# Antibody substitutions against a Sphingomonas DUF4160 protein

The target is a DUF4160 domain-containing protein from Sphingomonas: MPTVIIIDGIRIEIYTDDHPPPHFHVKAGGMRAKFDISTGELLQGSLDKRSMRKVRQWMRFNGDLLMQVWISSRPR

The starting antibody Fv, with heavy (HC) and light (LC) chains each numbered sequentially: VH: DVQLVESGGGLVQPGGSRKLSCSASGFTISKYAMHWVRQAPEKGLEWVAYIWGDSGNKYYADTVKGRFTISRDDPKNTLFLQMTSLRSEDTAMYYCVRQTFYSDGSVSYFWGQGTTLTVSS VL: DIVMTQATSSVPVTPGESVSISCRSSKSLRVNERLNLLYWFLQRPGQSPQLLIYRASNRASGVPDRFSGSGSGTAFTLTISRLEAEDVGVYYCMQSLQPPYTFGAGTKLELK

Co-folded model of the target and the binder:
Amino acid sequence: MPTVIIIDGIRIEIYTDDHPPPHFHVKAGGMRAKFDISTGELLQGSLDKRSMRKVRQWMRFNGDLLMQVWISSRPR
Amino acid sequence: DVQLVESGGGLVQPGGSRKLSCSASGFTISKYAMHWVRQAPEKGLEWVAYIWGDSGNKYYADTVKGRFTISRDDPKNTLFLQMTSLRSEDTAMYYCVRQTFYSDGSVSYFWGQGTTLTVSS
Amino acid sequence: DIVMTQATSSVPVTPGESVSISCRSSKSLRVNERLNLLYWFLQRPGQSPQLLIYRASNRASGVPDRFSGSGSGTAFTLTISRLEAEDVGVYYCMQSLQPPYTFGAGTKLELK
Repeated sequence: MPTVIIIDGIRIEIYTDDHPPPHFHVKAGGMRAKFDISTGELLQGSLDKRSMRKVRQWMRFNGDLLMQVWISSRPR
Repeated sequence: DVQLVESGGGLVQPGGSRKLSCSASGFTISKYAMHWVRQAPEKGLEWVAYIWGDSGNKYYADTVKGRFTISRDDPKNTLFLQMTSLRSEDTAMYYCVRQTFYSDGSVSYFWGQGTTLTVSS
Repeated sequence: DIVMTQATSSVPVTPGESVSISCRSSKSLRVNERLNLLYWFLQRPGQSPQLLIYRASNRASGVPDRFSGSGSGTAFTLTISRLEAEDVGVYYCMQSLQPPYTFGAGTKLELK
């Protein structure tokens, strides 16, 4: 089961045992995107302008949270 | 060997300014979350600010927002805390801290020895 | 801001005994069924703080197994079994759920 975080209707997902680099998935309004946790860069997909702005604002403050979820979701 | 060496503390008048430095060696500072944490005399720990990895995103405690600026000089591998409008409440030992995430799921916090700022008034 | 509360400021201790230190948060630190973003640090006299426990229950590298963390949500406990003299110092909990990151006021362990 992925870890799911909901922010203002935007779905953030971090999957167990996903491939590096550390990243998270976003689903909003039928669109999907994937972001690098460390750099904040968009790796795949796209979002509408409003959702993109919200995700980028949120991730500025939540890199530690995202990384903690990523490293704790890895099998040993 | 990983090292963090803080400097730049000392005695400052209220309302004054001071820039703290933290020289890092043994790792590339821009690849990690770097923090400043302070401890007033006979008091507990207070998180002050961080600068996050490659993105360079910054965040500040409310008690210092608008007065303190965290920054780094990546070529010199040095973290800074620029402090202005200093108050007696800013008197503390200031620690430079590296946060590391390991692929096996472990975490470490590596602390420097600290530098003491005294705001005398 | 998330307020971290350590209700006990000082505990006199004797080597060999078991001691528990409590920490409560004003907001749940639980991210998923297994993940709580709560950290424990020890500051021995005259030293910089050191990490003991990350994510509520995981011992940091080099930390003896007599240290254990437990709890979830808003209530957390650090337990030291068979306490040794070197374990004296101030223990701080810290939340890492969201900035500004915040510490409890600390619980000091002192030899009787």

All structures and binding outcomes here are computer predictions, not measurements.

## 1. HC Tyr102Phe/LC Val31Ala

Problem: HC Tyr102 in CDR-H3 grazes target Ile71, and LC Val31 in CDR-L1 rests against target Leu65. Would this mutant lose grip in the model?

Solution: Yes, its predicted grip loosens greatly, and no reliable pose emerges. Alanine may be too short to cover Leu65, but the lost tyrosine hydroxyl could also matter.

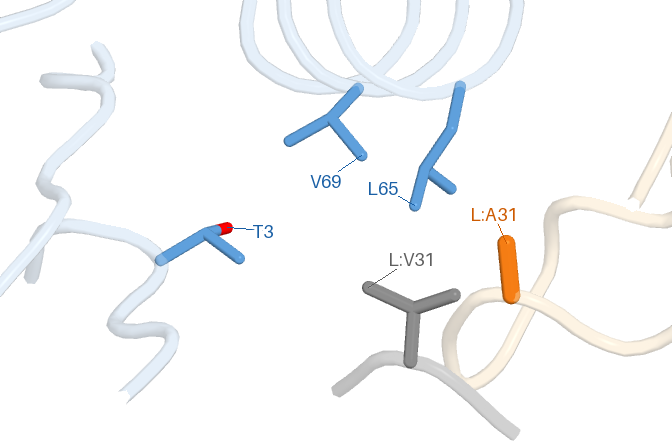
LC Val31Ala near target Thr3, Leu65 and Val69, with the old side chain gray, the new orange and the target blue. The close-ups each come from a single predicted structure, whose polar contacts are dashed; the description keeps to bonds found in a majority of the models.

## 2. LC Leu35Ile

Problem: LC Leu35 in CDR-L1 lies against target Val69. Would isoleucine disrupt predicted binding?

Solution: Yes, severely, leaving the pose uncertain. Isoleucine is equally hydrophobic but branches nearer the backbone, so shape probably matters here.

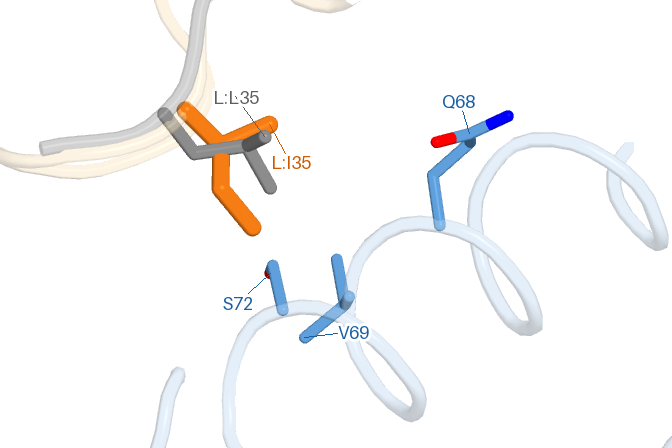
LC Leu35Ile overlaid on the earlier pose, with target Gln68, Val69 and Ser72.

## 3. LC Tyr101Phe

Problem: LC Tyr101 in CDR-L3 contacts target Asp64. With phenylalanine, would the modelled binder hold on more firmly?

Solution: No, far less firmly, with no dependable pose. Only a hydroxyl is removed, suggesting that the charged Asp64 needs a polar neighbor.

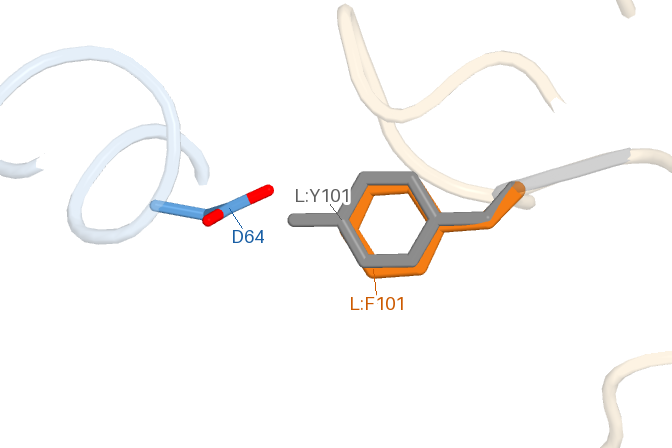
LC Tyr101Phe overlaid on the earlier pose, with target Asp64.

## 4. HC Ala33Met/Phe101Tyr

Problem: HC Ala33 in CDR-H1 has no stable target contact, while HC Phe101 in CDR-H3 sits against target Asp64, Met67, Gln68 and Ile71. Would the predicted grip weaken?

Solution: No, it tightens greatly, making this the best design so far. Met33 reaches Asp64, and Tyr101 hydrogen-bonds to it while keeping the ring's other contacts. LC Ser96 gains hydrogen bonds to target Gln68, while the HC Gln99 bond to Asp64 and the LC Arg55 bond to Gln68 disappear. Enclosing Asp64 more fully probably helps, though neither substitution is tested alone.

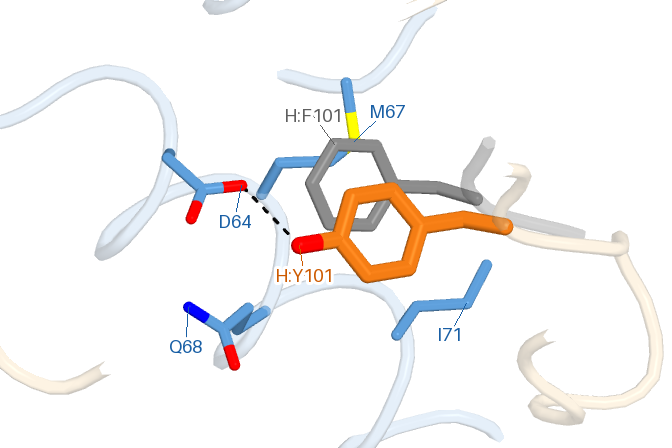
HC Phe101Tyr with target Asp64, Met67, Gln68 and Ile71.

## 5. HC Gly105His

Problem: HC Gly105 in CDR-H3 only brushes target Ile71. Would histidine disturb binding in the model?

Solution: Yes, predicted binding falls sharply, and no trustworthy pose results. A bulky ring may crowd this version of the loop.

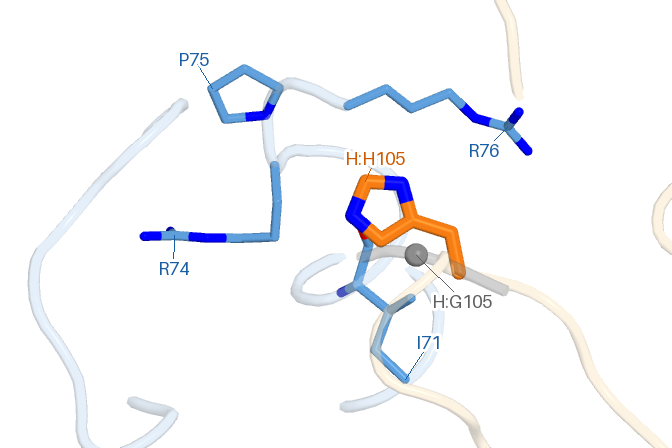
HC Gly105His with target Ile71, Arg74, Pro75 and Arg76.

## 6. HC Asn57Glu/Tyr101Leu

Problem: HC Asn57 in CDR-H2 grazes target Arg60. HC Tyr101 hydrogen-bonds to target Asp64 and covers Met67, Gln68 and Ile71. Would this mutant be expected to hold more firmly?

Solution: No, much less firmly, and its pose is unresolved. Leucine lacks both ring and hydroxyl, a likely cost, although Glu57 may contribute.

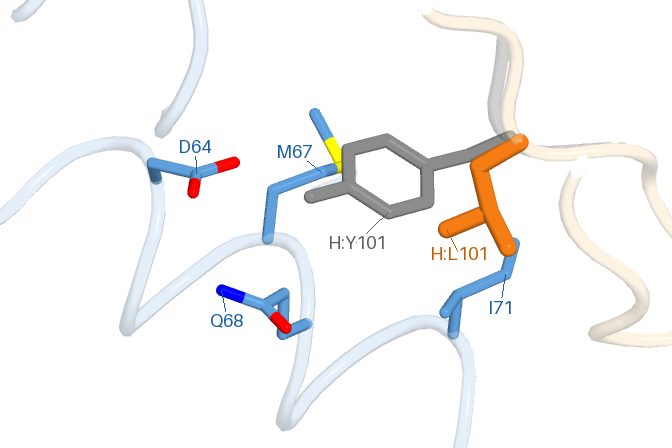
HC Tyr101Leu overlaid on the earlier pose, with target Asp64, Met67, Gln68 and Ile71.

## 7. HC Tyr102Asn

Problem: HC Tyr102 makes only glancing contact with target Ile71. Would asparagine loosen the computed grip?

Solution: No, it tightens, and this becomes the best design so far. Asn102 is just as peripheral, but HC Trp52 gains a hydrogen bond to the backbone of target Ser38, and HC Gln99 regains its bond to Asp64. The benefit seems indirect, perhaps from CDR-H3 settling differently.

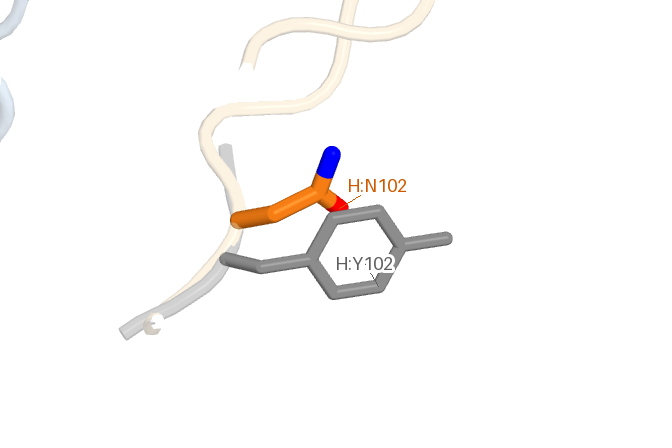
HC Tyr102Asn, with no target residue near enough to draw.

## 8. HC Gly105His

Problem: HC Gly105 still skims target Ile71, now in a loop carrying Asn102. Would histidine disrupt predicted binding here?

Solution: No, binding looks about the same, and glycine stays. His105 contacts target Ile71 and Arg74 and hydrogen-bonds to the Pro75 backbone, while HC Trp52 loses its bond to Ser38. The contrast with mutant 5 suggests that the smaller residue at 102 lets the loop accommodate histidine.

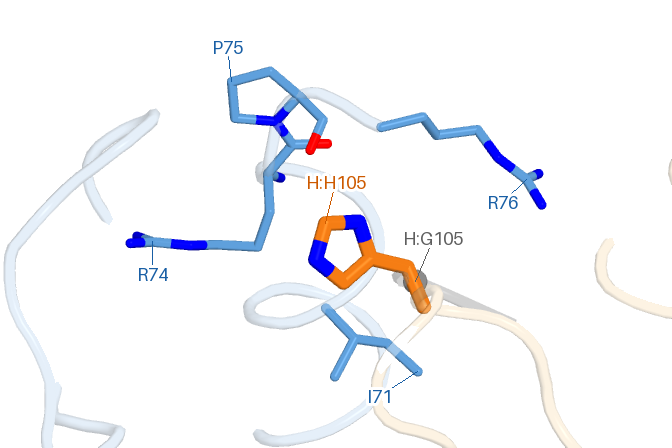
HC Gly105His with target Ile71, Arg74, Pro75 and Arg76.

## 9. HC Asn57Ser/LC Glu33Asp

Problem: HC Asn57 rests on target Arg60, while LC Glu33 in CDR-L1 has no lasting target contact. Would shortening both give a firmer modelled hold?

Solution: No, a weaker one. Ser57 scarcely reaches Arg60, Asp33 stays clear of the target, and HC Trp52 loses its bond to target Ser38. Reduced contact along CDR-H2 is a plausible cause.

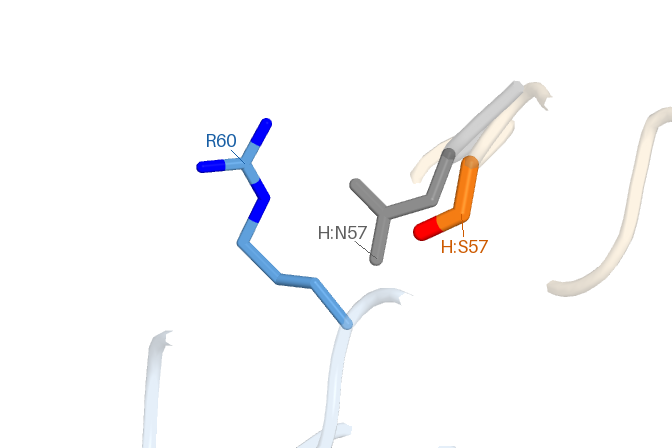
HC Asn57Ser with target Arg60.

## 10. HC Gly105Ile/LC Arg55Lys

Problem: HC Gly105 lightly touches target Ile71. LC Arg55 in CDR-L2 hydrogen-bonds to target Gln68 and lies along Ile71 and Ser72. Would this mutant lose grip in the prediction?

Solution: Yes, by a large margin. Ile105 adds little contact, and Lys55 merely brushes Gln68 and Ile71. Hydrogen bonds from HC Trp52 to Ser38 and LC Ser96 to Asp64 also vanish. Lysine keeps the charge but lacks arginine's broad, flat tip, which may matter, as may stiffening CDR-H3 with isoleucine.

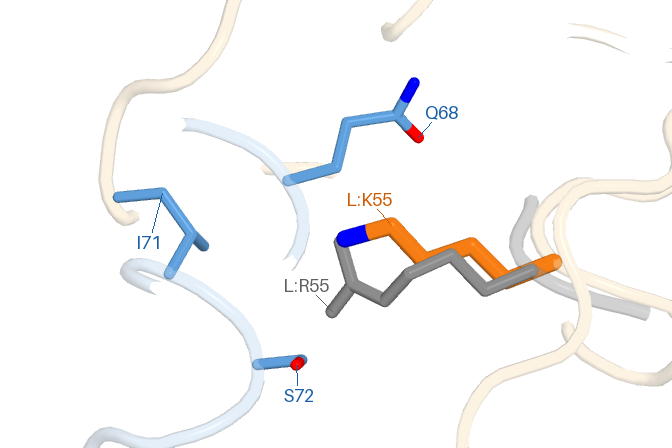
LC Arg55Lys with target Gln68, Ile71 and Ser72.

## 11. HC Asn57Ser

Problem: HC Asn57 lies against target Arg60. Would serine alone impair computed binding?

Solution: Yes, it weakens, so asparagine stays. Ser57 hydrogen-bonds to the Arg60 backbone, but that apparently cannot replace the longer side chain's packing. This substitution could therefore account for the decline in mutant 9.

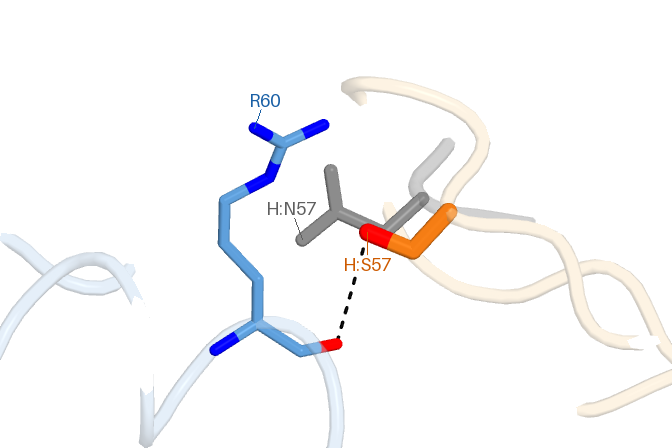
HC Asn57Ser with target Arg60.

## 12. HC Gly53Gln/LC Tyr39Thr

Problem: HC Gly53 in CDR-H2 makes no consistent target contact, and LC Tyr39 in CDR-L1 hydrogen-bonds to target Gln68. Would the mutant be predicted to hold more firmly?

Solution: Yes, and it becomes the best design so far. Gln53 hydrogen-bonds to target Ser38, HC Trp52 bonds to the Ile37 backbone, and HC Ser55 pairs backbone to backbone with Ser38. Thr39 of the LC loses touch with the target, and LC Ser96 loses its bond to Asp64. Better anchoring on the target loop seems to outweigh these losses.

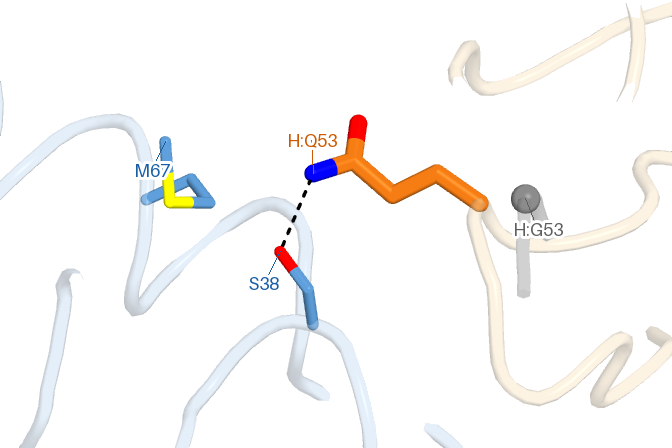
HC Gly53Gln with target Ser38 and Met67.

## 13. HC Gln53Gly

Problem: HC Gln53 hydrogen-bonds to target Ser38. Would restoring glycine, while keeping LC Thr39, loosen the modelled grip?

Solution: Yes, it loosens. Gly53 hardly reaches Ser38, and HC Trp52 loses its bonds to the Ile37 and Ser38 backbone and its packing against Asp64. This isolates a benefit of glutamine, which probably steadies neighboring contacts as well as making its own.

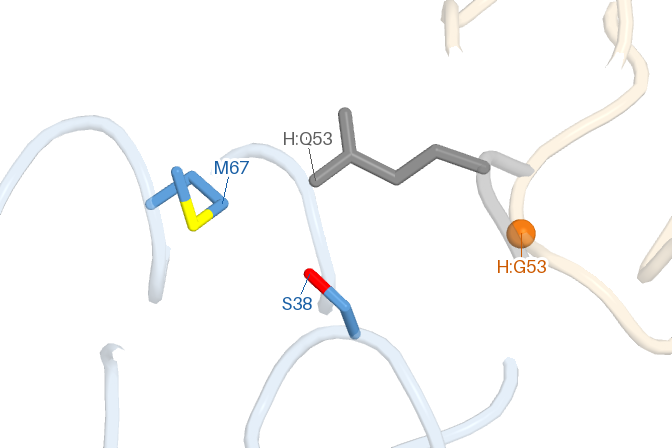
HC Gln53Gly with target Ser38 and Met67.

## 14. LC Leu97Phe

Problem: LC Leu97 in CDR-L3 just grazes target Leu65. Would phenylalanine disturb predicted binding?

Solution: No, binding looks about the same, and leucine is kept. Phe97 only skims target Asn62 and Leu65. LC Ser96 regains its bond to Asp64 while LC Tyr101 loses contact there, changes that may cancel out.

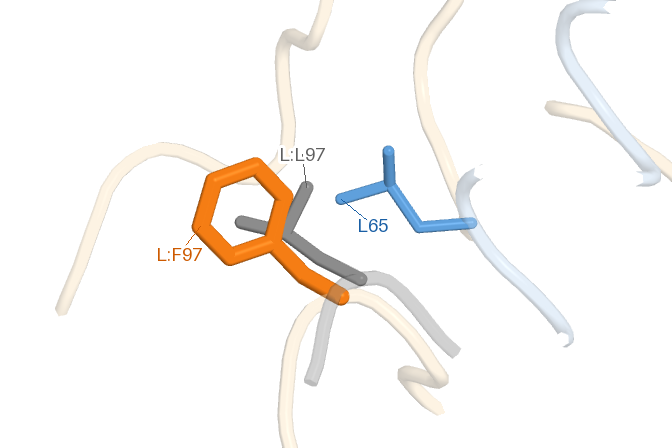
LC Leu97Phe with target Leu65.

## 15. HC Met33Glu/Gln53Met

Problem: HC Met33 sits against target Asp64, and HC Gln53 hydrogen-bonds to target Ser38. Would this mutant hold more firmly in the model?

Solution: No, less firmly. Glu33 brings a negative charge close to Asp64, and LC Tyr101 loses its contact there. Met53 touches Ser38 without a hydrogen bond, although HC Asp54 gains one. Charge repulsion and the lost amide could both contribute.

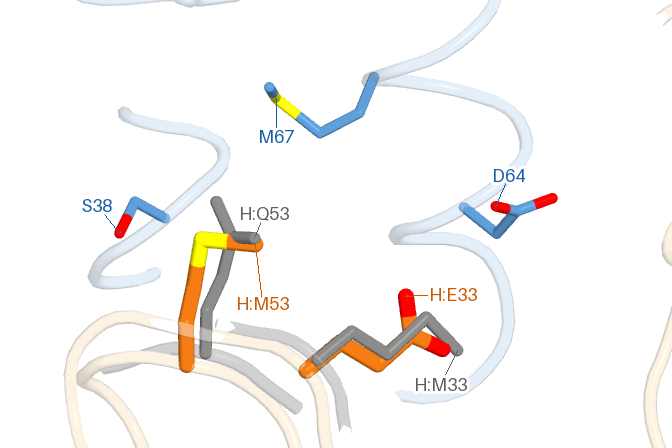
HC Gln53Met/Met33Glu with target Ser38, Asp64 and Met67.

## The best design and what the target wants

Mutant 12 is the best overall, carrying HC Ala33Met/Gly53Gln/Phe101Tyr/Tyr102Asn and LC Tyr39Thr. It has a confidently modelled interface and far better predicted binding than the start.

Its sequence is: VH: DVQLVESGGGLVQPGGSRKLSCSASGFTISKYMMHWVRQAPEKGLEWVAYIWQDSGNKYYADTVKGRFTISRDDPKNTLFLQMTSLRSEDTAMYYCVRQTYNSDGSVSYFWGQGTTLTVSS VL: DIVMTQATSSVPVTPGESVSISCRSSKSLRVNERLNLLTWFLQRPGQSPQLLIYRASNRASGVPDRFSGSGSGTAFTLTISRLEAEDVGVYYCMQSLQPPYTFGAGTKLELK

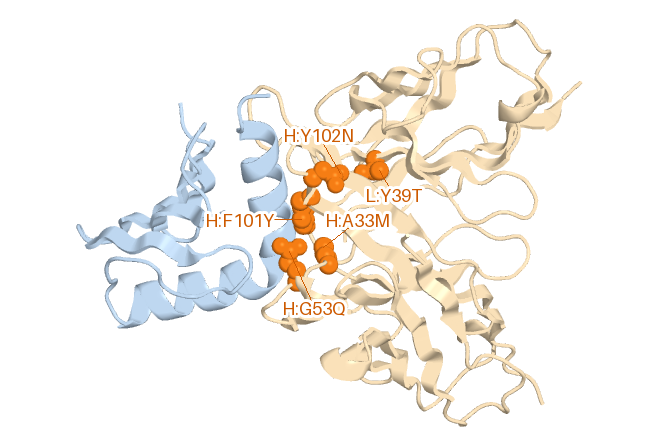
The final complex, with the target pale blue, the binder pale orange and side chains differing from the start as orange spheres.

The predictions favor surrounding the target's helical Asp64 with uncharged partners: tyrosine at position 101 of both chains and HC Gln99 for hydrogen bonds, and HC Met33 and Trp52 for packing. The HC Tyr101 ring also covers target Met67, Gln68 and Ile71. Nearby, target Leu65 and Val69 suit the hydrophobic LC Val31, Leu35 and Leu37, while HC Tyr59 covers target Phe61.

The target loop from Ile37 to Thr39 offers another anchor, favoring hydrogen bonds from HC Trp52, Gln53 and Ser55. The models also prefer asparagine to serine at HC 57, beside target Arg60, and asparagine to tyrosine at HC 102.

They argue against removing the LC Tyr101 hydroxyl, changing the branching of LC Leu35, or reverting HC 53 to glycine. Paired substitutions also caution against negative charge beside Asp64, leucine at HC 101 and lysine at LC 55. Extra bulk at HC 105 or LC 97 brings no predicted gain.